Interviewer: The target is a YbgC/FadM family acyl-CoA thioesterase from Eubacteriales: MEIKPYLRRPQFYETDGMSIIWHGNYVRWMEEARTDFMDQLGFPYSRAVEAGIDFALTDISCKYRAMTRFGEELAITVFIRRLSPAKLELGYEMREASTGELKAEGTSGHFFYDRAKGRPVALKKALPEVYRLLEALTTPD

The starting nanobody, numbered sequentially along its chain, is: QLQLVESGGGLVQAGGSMRLSCAASRNIGNRDMGWHRQAPGKQRELVAKIFGDYTVYADSVKGRFTISRDNTKNTVYLQMNSLKVEDTAVYYCAAYSYRTKRDYWGQGTQVTVSS

This is the structural model for those sequences.
């Protein structure tokens, strides 16, 4: 399975009024890219919600490497940093599409929550098909 | 461990064409893949990179070289057209690891362009 980068064109309202992207937008773009990543896996977030399983965020980080300006286009790659039966850690690299220049990079940590039981659950048990899809993307280096 | 093996190099006359291949020992997935080259006594330089559906080329090769990949064969290609003597170099395939932030390199294939 091939997962393609999420393409994001910054909008003028996302700037500081002078064409430079305000730093808080990168966190929003990571969420958009994560949603797109799950869609590409064939398991959109809505199906997890229907199954009563929340993908809870424990942490998110963003490191800013270069300024992004209005008129630029970002390709955001989502990759798996760690996968265990109960936890998922994602990574993000955000590159200008025409040059490959790294603009930002980030991470997010996740656990899985059974809404009906009100407690954490192992993804491998709760959504085994999703776990297998994610596991297939974890290629040893 | 991921292994990369370049092939397709050799001797070619200026103005000619050549296609390099880089076979990966494992699924290359969504990795950034690229070609670099190093002429004798010079620093290794990026030639072409592919990530997702996007490609980046060095100015010196734009319009003449094309990078592509076939994930079903775990192979990356460099089609080189209108070759010049200054394209003479050892060409290296690189695979970027998002997890470790490091490139994995092949051993290289020699390309020699004669006038």
């Amino acid at each position: 399975m091939e997962i393609k980068p999420y393409l994001r064109r910054p909008q003028f309202y996302e700037t500081d009024g002078m064409s430079i992207i305000w730093h808080g937008n990168y966190v929003r773009w990571m969420e958009e890219a994560r949603t797109d990543f799950m869609d590409q896996l064939g398991f959109p977030y809505s199906r997890a919600v229907e199954a009563g399983i929340d993908f809870a965020l424990t942490d998110i980080s963003c490191k800013y490497r270069a300024m992004t300006r209005f008129g630029e286009e970002l390709a955001i790659t989502v990759f798996i940093r760690r996968l265990s039966p109960a936890k998922l850690e994602l990574g993000y690299e955000m590159r200008e599409a025409s040059t490959g220049e790294l603009k930002a990079e980030g991470t997010s940590g996740h656990f899985f929550y059974d809404r009906a039981k009100g407690r954490p659950v192992a993804l491998k048990k709760a959504l085994p098909e999703v776990y297998r899809l994610l596991e297939a993307l974890t290629t040893p280096d | 461990q991921l292994q990369l093996v370049e092939s397709g190099g050799g001797l070619v006359q200026a103005g000619g064409s050549m296609r390099l291949s880089c076979a990966a020992s494992r699924n290359i997935g969504n990795r950034d893949m690229g070609w670099h080259r190093q002429a004798p006594g010079k620093q290794r330089e990026l030639v072409a990179k592919i990530f997702g559906d996007y490609t980046v080329y060095a100015d010196s090769v734009k319009g003449r070289f094309t990078i592509s990949r076939d994930n079903t064969k775990n192979t990356v290609y460099l089609q080189m057209n209108s070759l010049k003597v200054e394209d003479t170099a050892v060409y290296y395939c690189a695979a970027y690891s998002y997890r470790t932030k490091r490139d994995y390199w092949g051993q290289g294939t020699q390309v020699t362009v004669s006038s």

Designer: All structures and binding effects here come from computation, not measurement.

Interviewer: The first candidate is G29A, in the binder's CDR1, where glycine only grazes target E2. What happens?

Designer: It is predicted to boost binding greatly and becomes the incumbent. A29 rests against E2, and binder N30 gains a hydrogen bond to the backbone of target M1, though binder F51 leaves target A97. The methyl group may fill a small gap and steady the loop.

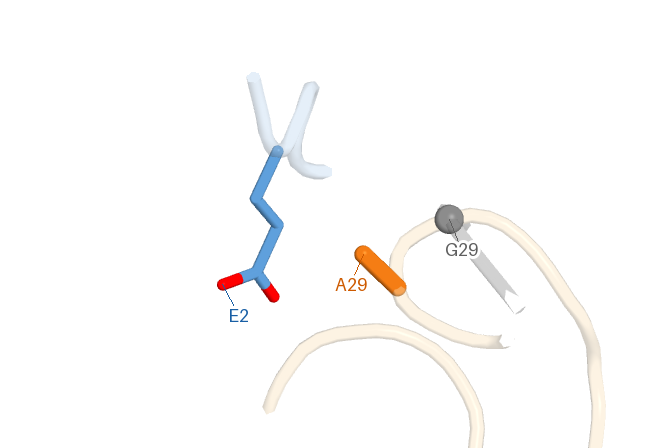
G29A beside target E2, with the old side chain gray, the new one orange and target residues blue. Only one of the repeated predictions is pictured each time, with dashes for its possible hydrogen bonds; the text counts only contacts that most of the models share.

Interviewer: What if A29F enlarges that alanine against target E2?

Designer: The result is inferior by the score. The ring lies against target M1 instead of E2. This spot seems to suit a small side chain, so alanine stays.

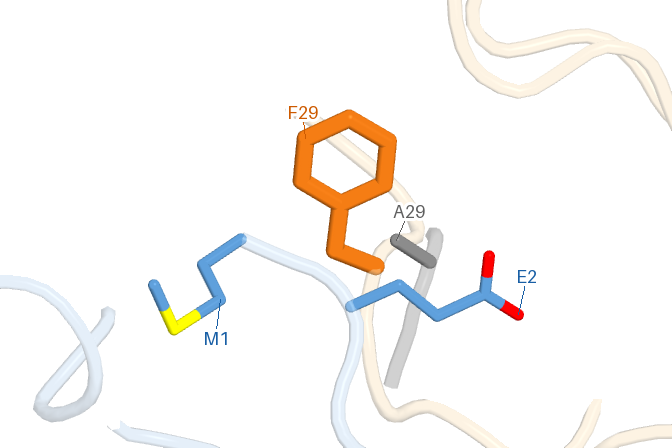
A29F with target M1 and E2.

Interviewer: In CDR3, binder R99 forms a salt bridge with target D141. How does R99D fare?

Designer: It is predicted to diminish binding. Aspartate puts a negative charge beside D141, probably turning attraction into repulsion.

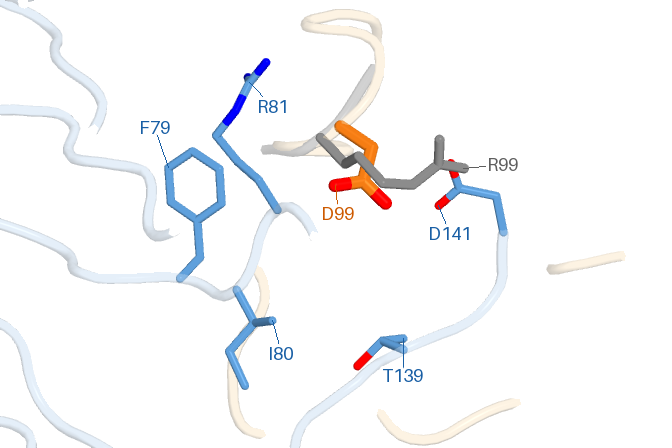
R99D with target F79, I80, R81, T139 and D141.

Interviewer: Next door, binder Y98 lies against target T77, F79 and E93 and hydrogen-bonds to R95. What about Y98P?

Designer: That mutation is predicted to be damaging. Proline keeps the F79 and E93 contacts but loses T77 and R95, and binder R99 loses its salt bridge. Shorter reach and a constrained backbone could both contribute.

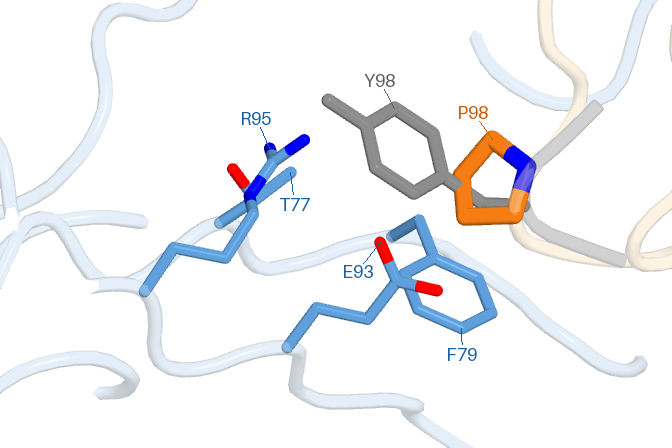
Y98P with target T77, F79, E93 and R95.

Interviewer: N30S shortens a CDR1 residue that hydrogen-bonds to the backbone of target M1 and I3. What is the effect?

Designer: By the score, it is inferior to the incumbent. Serine holds only I3, presumably because it cannot span both backbone sites.

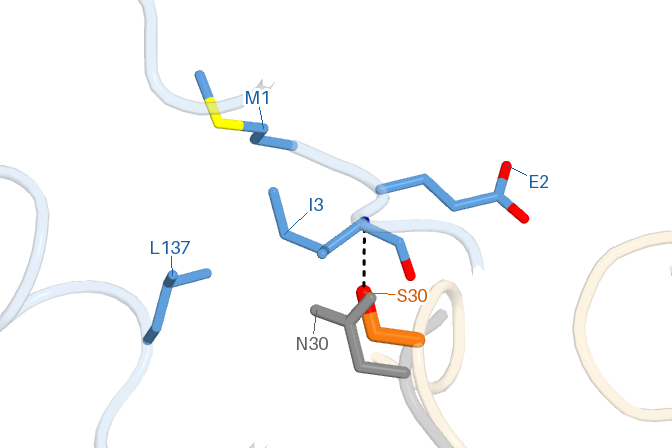
N30S with target M1, E2, I3 and L137.

Interviewer: Binder D32, also in CDR1, makes a salt bridge with target R95. What does D32R do?

Designer: It is predicted to be severely damaging. No reliable bound arrangement emerges, so the new contacts are unknown, but an arginine facing R95 would plausibly be repelled.

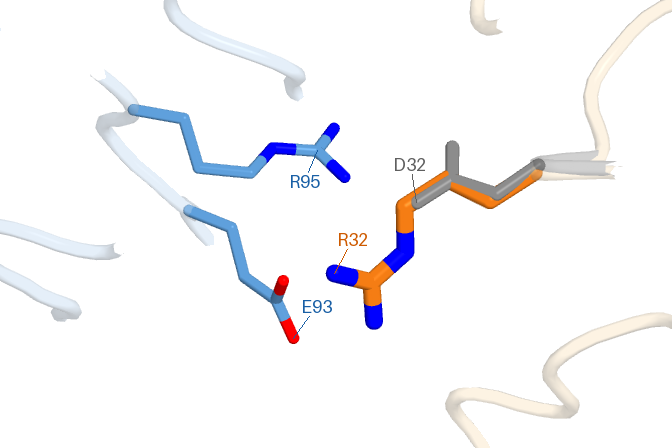
D32R laid onto the earlier design's pose, with target E93 and R95.

Interviewer: Binder R31 hydrogen-bonds to the backbone of target P140 and pairs with the charge of D141. And R31Y?

Designer: Predicted binding diminishes sharply. Tyrosine makes a hydrogen bond to D141, which apparently cannot replace the salt bridge and backbone bond together.

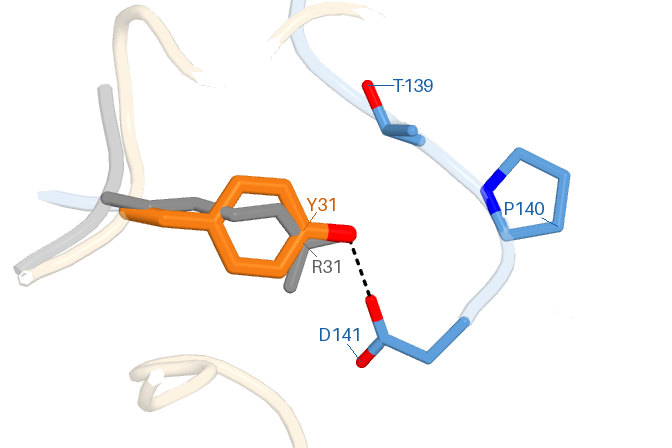
R31Y with target T139, P140 and D141.

Interviewer: S97, in the binder's CDR3, also hydrogen-bonds to target D141. How does S97K compare?

Designer: It is far inferior by the score, and the nanobody's placement becomes uncertain. Lysine might seem a natural partner for aspartate, but there may be room here only for a short side chain.

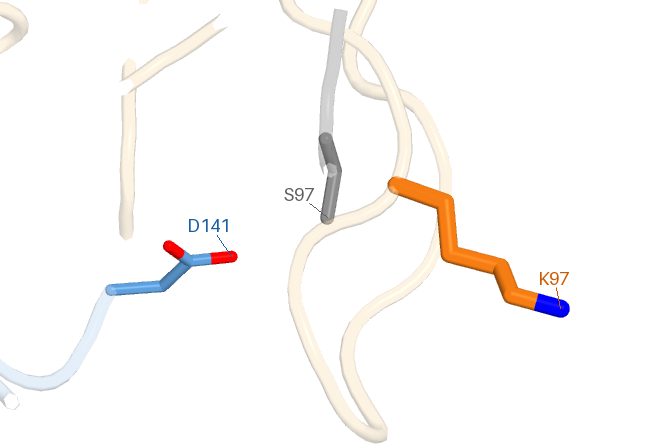
S97K with target D141.

Interviewer: Back at binder D32, the partner of target R95, what comes of D32W?

Designer: Heavy damage to binding is predicted, with no dependable pose. Tryptophan and arginine both remove the negative charge and add bulk, so a lost salt bridge or crowding could explain both results.

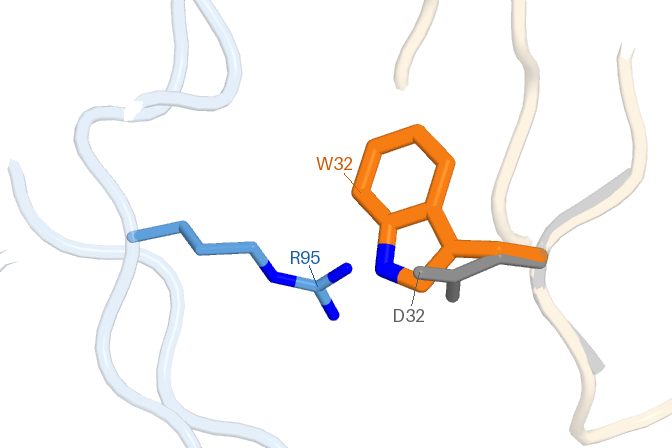
D32W laid onto the earlier design's pose, with target R95.

Interviewer: K101T replaces a CDR3 lysine that forms salt bridges with target E93 and E105. What follows?

Designer: It is predicted to diminish binding greatly, and the complex cannot be modelled with confidence. Short, neutral threonine probably leaves that acidic pair without its partner.

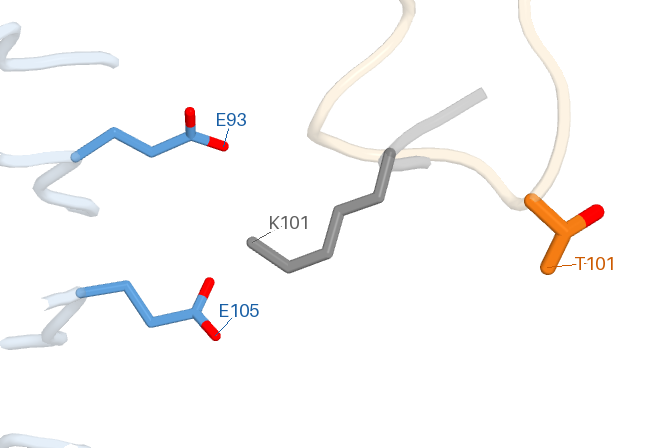
K101T laid onto the earlier design's pose, with target E93 and E105.

Interviewer: In CDR2, binder Y54 covers target P5, L7, A75 and A97. What about Y54I?

Designer: This one is predicted to be advantageous, and it joins G29A in the incumbent. Isoleucine touches only P5 in this model, and binder F51 loses target G100, so the contacts don't explain the gain. A compact hydrophobic side chain may simply suit this nonpolar patch.

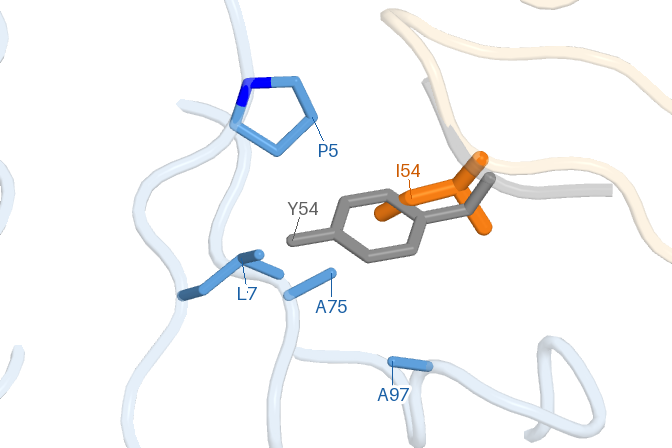
Y54I with target P5, L7, A75 and A97.

Interviewer: Binder Y96, in CDR3, leans on target E93 and hydrogen-bonds to it. How does Y96R do?

Designer: It is superior by the score and is carried forward. Arginine forms a salt bridge with E93, which likely outweighs having the positive target R95 nearby. Elsewhere, binder F51 and I54 pick up target P5 and L7 respectively, while binder D53 loses its salt bridge to target K4 and binder S97 its bond to target D141.

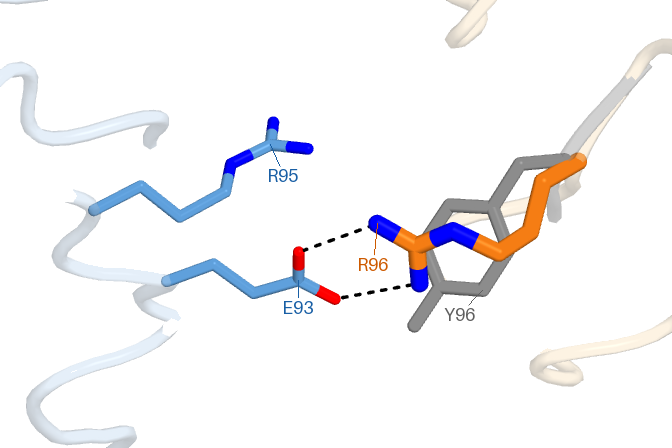
Y96R with target E93 and R95.

Interviewer: Binder F51, in CDR2, now sits against target P5, A75 and R95. What does F51L bring?

Designer: The prediction is a steep drop in binding. Leucine merely brushes P5 and R95, and binder D32 and Y98 both lose their bonds to R95. The ring may fill this space and hold that target arginine in place for its partners.

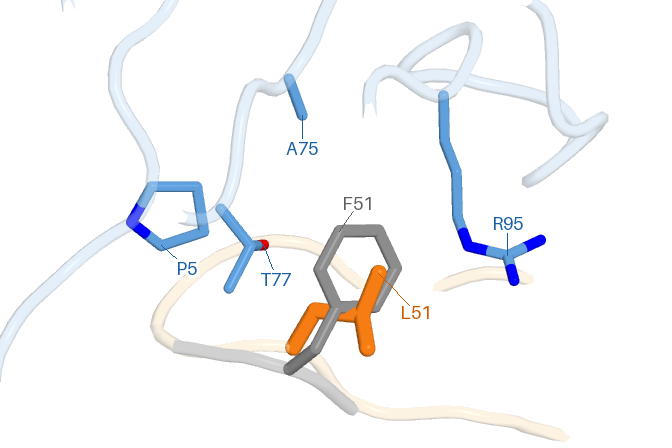
F51L with target P5, A75, T77 and R95.

Interviewer: R26K changes a CDR1 arginine that only skims target P140 and D141. What is the verdict?

Designer: It is predicted to be tolerated, with essentially no change, so the incumbent stays. Lysine makes no lasting target contact, and although binder Y98 loses its contacts with target E93 and R95, position 26 appears peripheral.

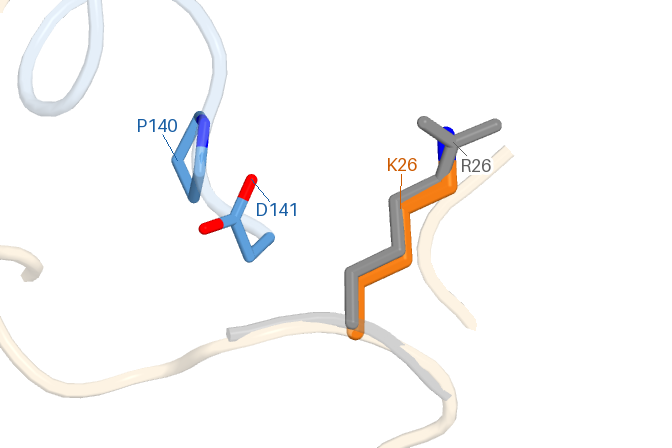
R26K with target P140 and D141.

Interviewer: Binder G52, in CDR2, makes glancing contact with target E2 and P5. What happens with G52R?

Designer: The candidate is far inferior by the score. Arginine reaches target I3, P5 and T77 and hydrogen-bonds to the backbone of V78. However, binder A29 and N30 lose their hold on target M1, E2 and I3, suggesting that the added bulk displaces the target's N-terminus.

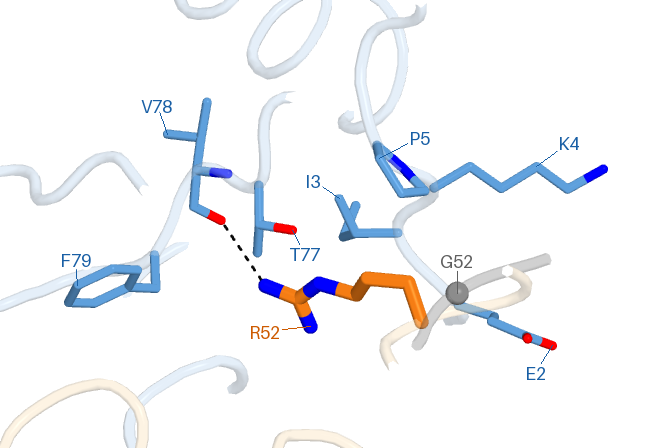
G52R with target E2, I3, P5, T77 and V78 among the residues drawn.

Interviewer: V56, in the same binder loop, rests on target T99. And V56S?

Designer: It is predicted to be highly damaging. Serine still touches T99 and adds a hydrogen bond to its backbone, while binder R31 and D53 regain salt bridges, with D53 also nearing the like-charged target E2. These contacts offer no clear explanation, though losing valine's nonpolar surface may matter.

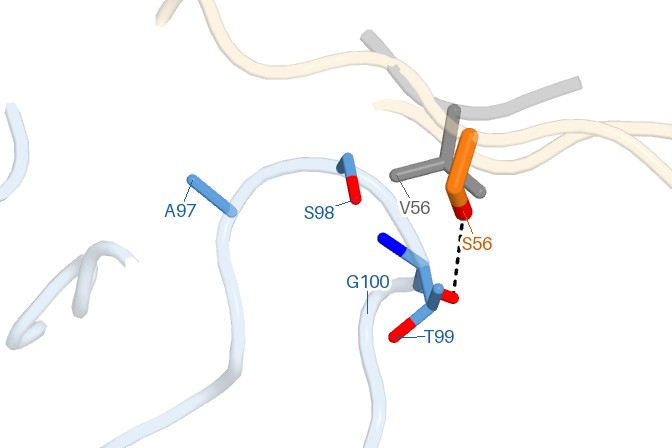
V56S with target A97, S98, T99 and G100.

Interviewer: Which design is best overall?

Designer: G29A+Y54I+Y96R, which is far superior to the start by the score and has a confidently predicted interface: QLQLVESGGGLVQAGGSMRLSCAASRNIANRDMGWHRQAPGKQRELVAKIFGDITVYADSVKGRFTISRDNTKNTVYLQMNSLKVEDTAVYYCAARSYRTKRDYWGQGTQVTVSS

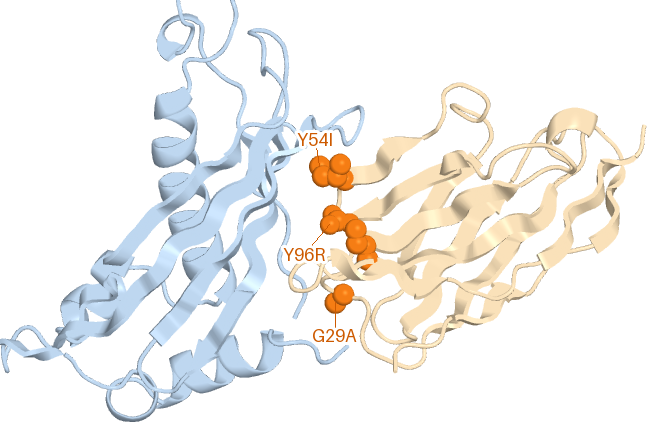
The final complex, with the target pale blue, the binder pale orange and side chains that differ from the start as orange spheres.

Interviewer: What does this target want from a binder?

Designer: The predictions favor matched charges across the target's strands: binder D32 against target R95, binder R96 against target E93, and binder K101 against target E93 and E105. Beside these, they favor aromatic rings at binder 51 and 98, both of which contact target R95.

Branched nonpolar side chains are preferred at binder 54 and 56. In the final model, I54 covers target P5, L7, A75 and A97, and V56 meets target T99. The target's N-terminus is best served by a small alanine at binder 29, an asparagine at 30 to bond with its backbone, and glycine at 52.

Near the target's C-terminal D141, the predictions favor keeping binder R31, S97 and R99, although their contacts vary between models. They disfavor reversing or removing paired charges, adding bulk at binder 29, 32, 52 or 97, and trading nonpolar surface at 56 for a hydrogen bond.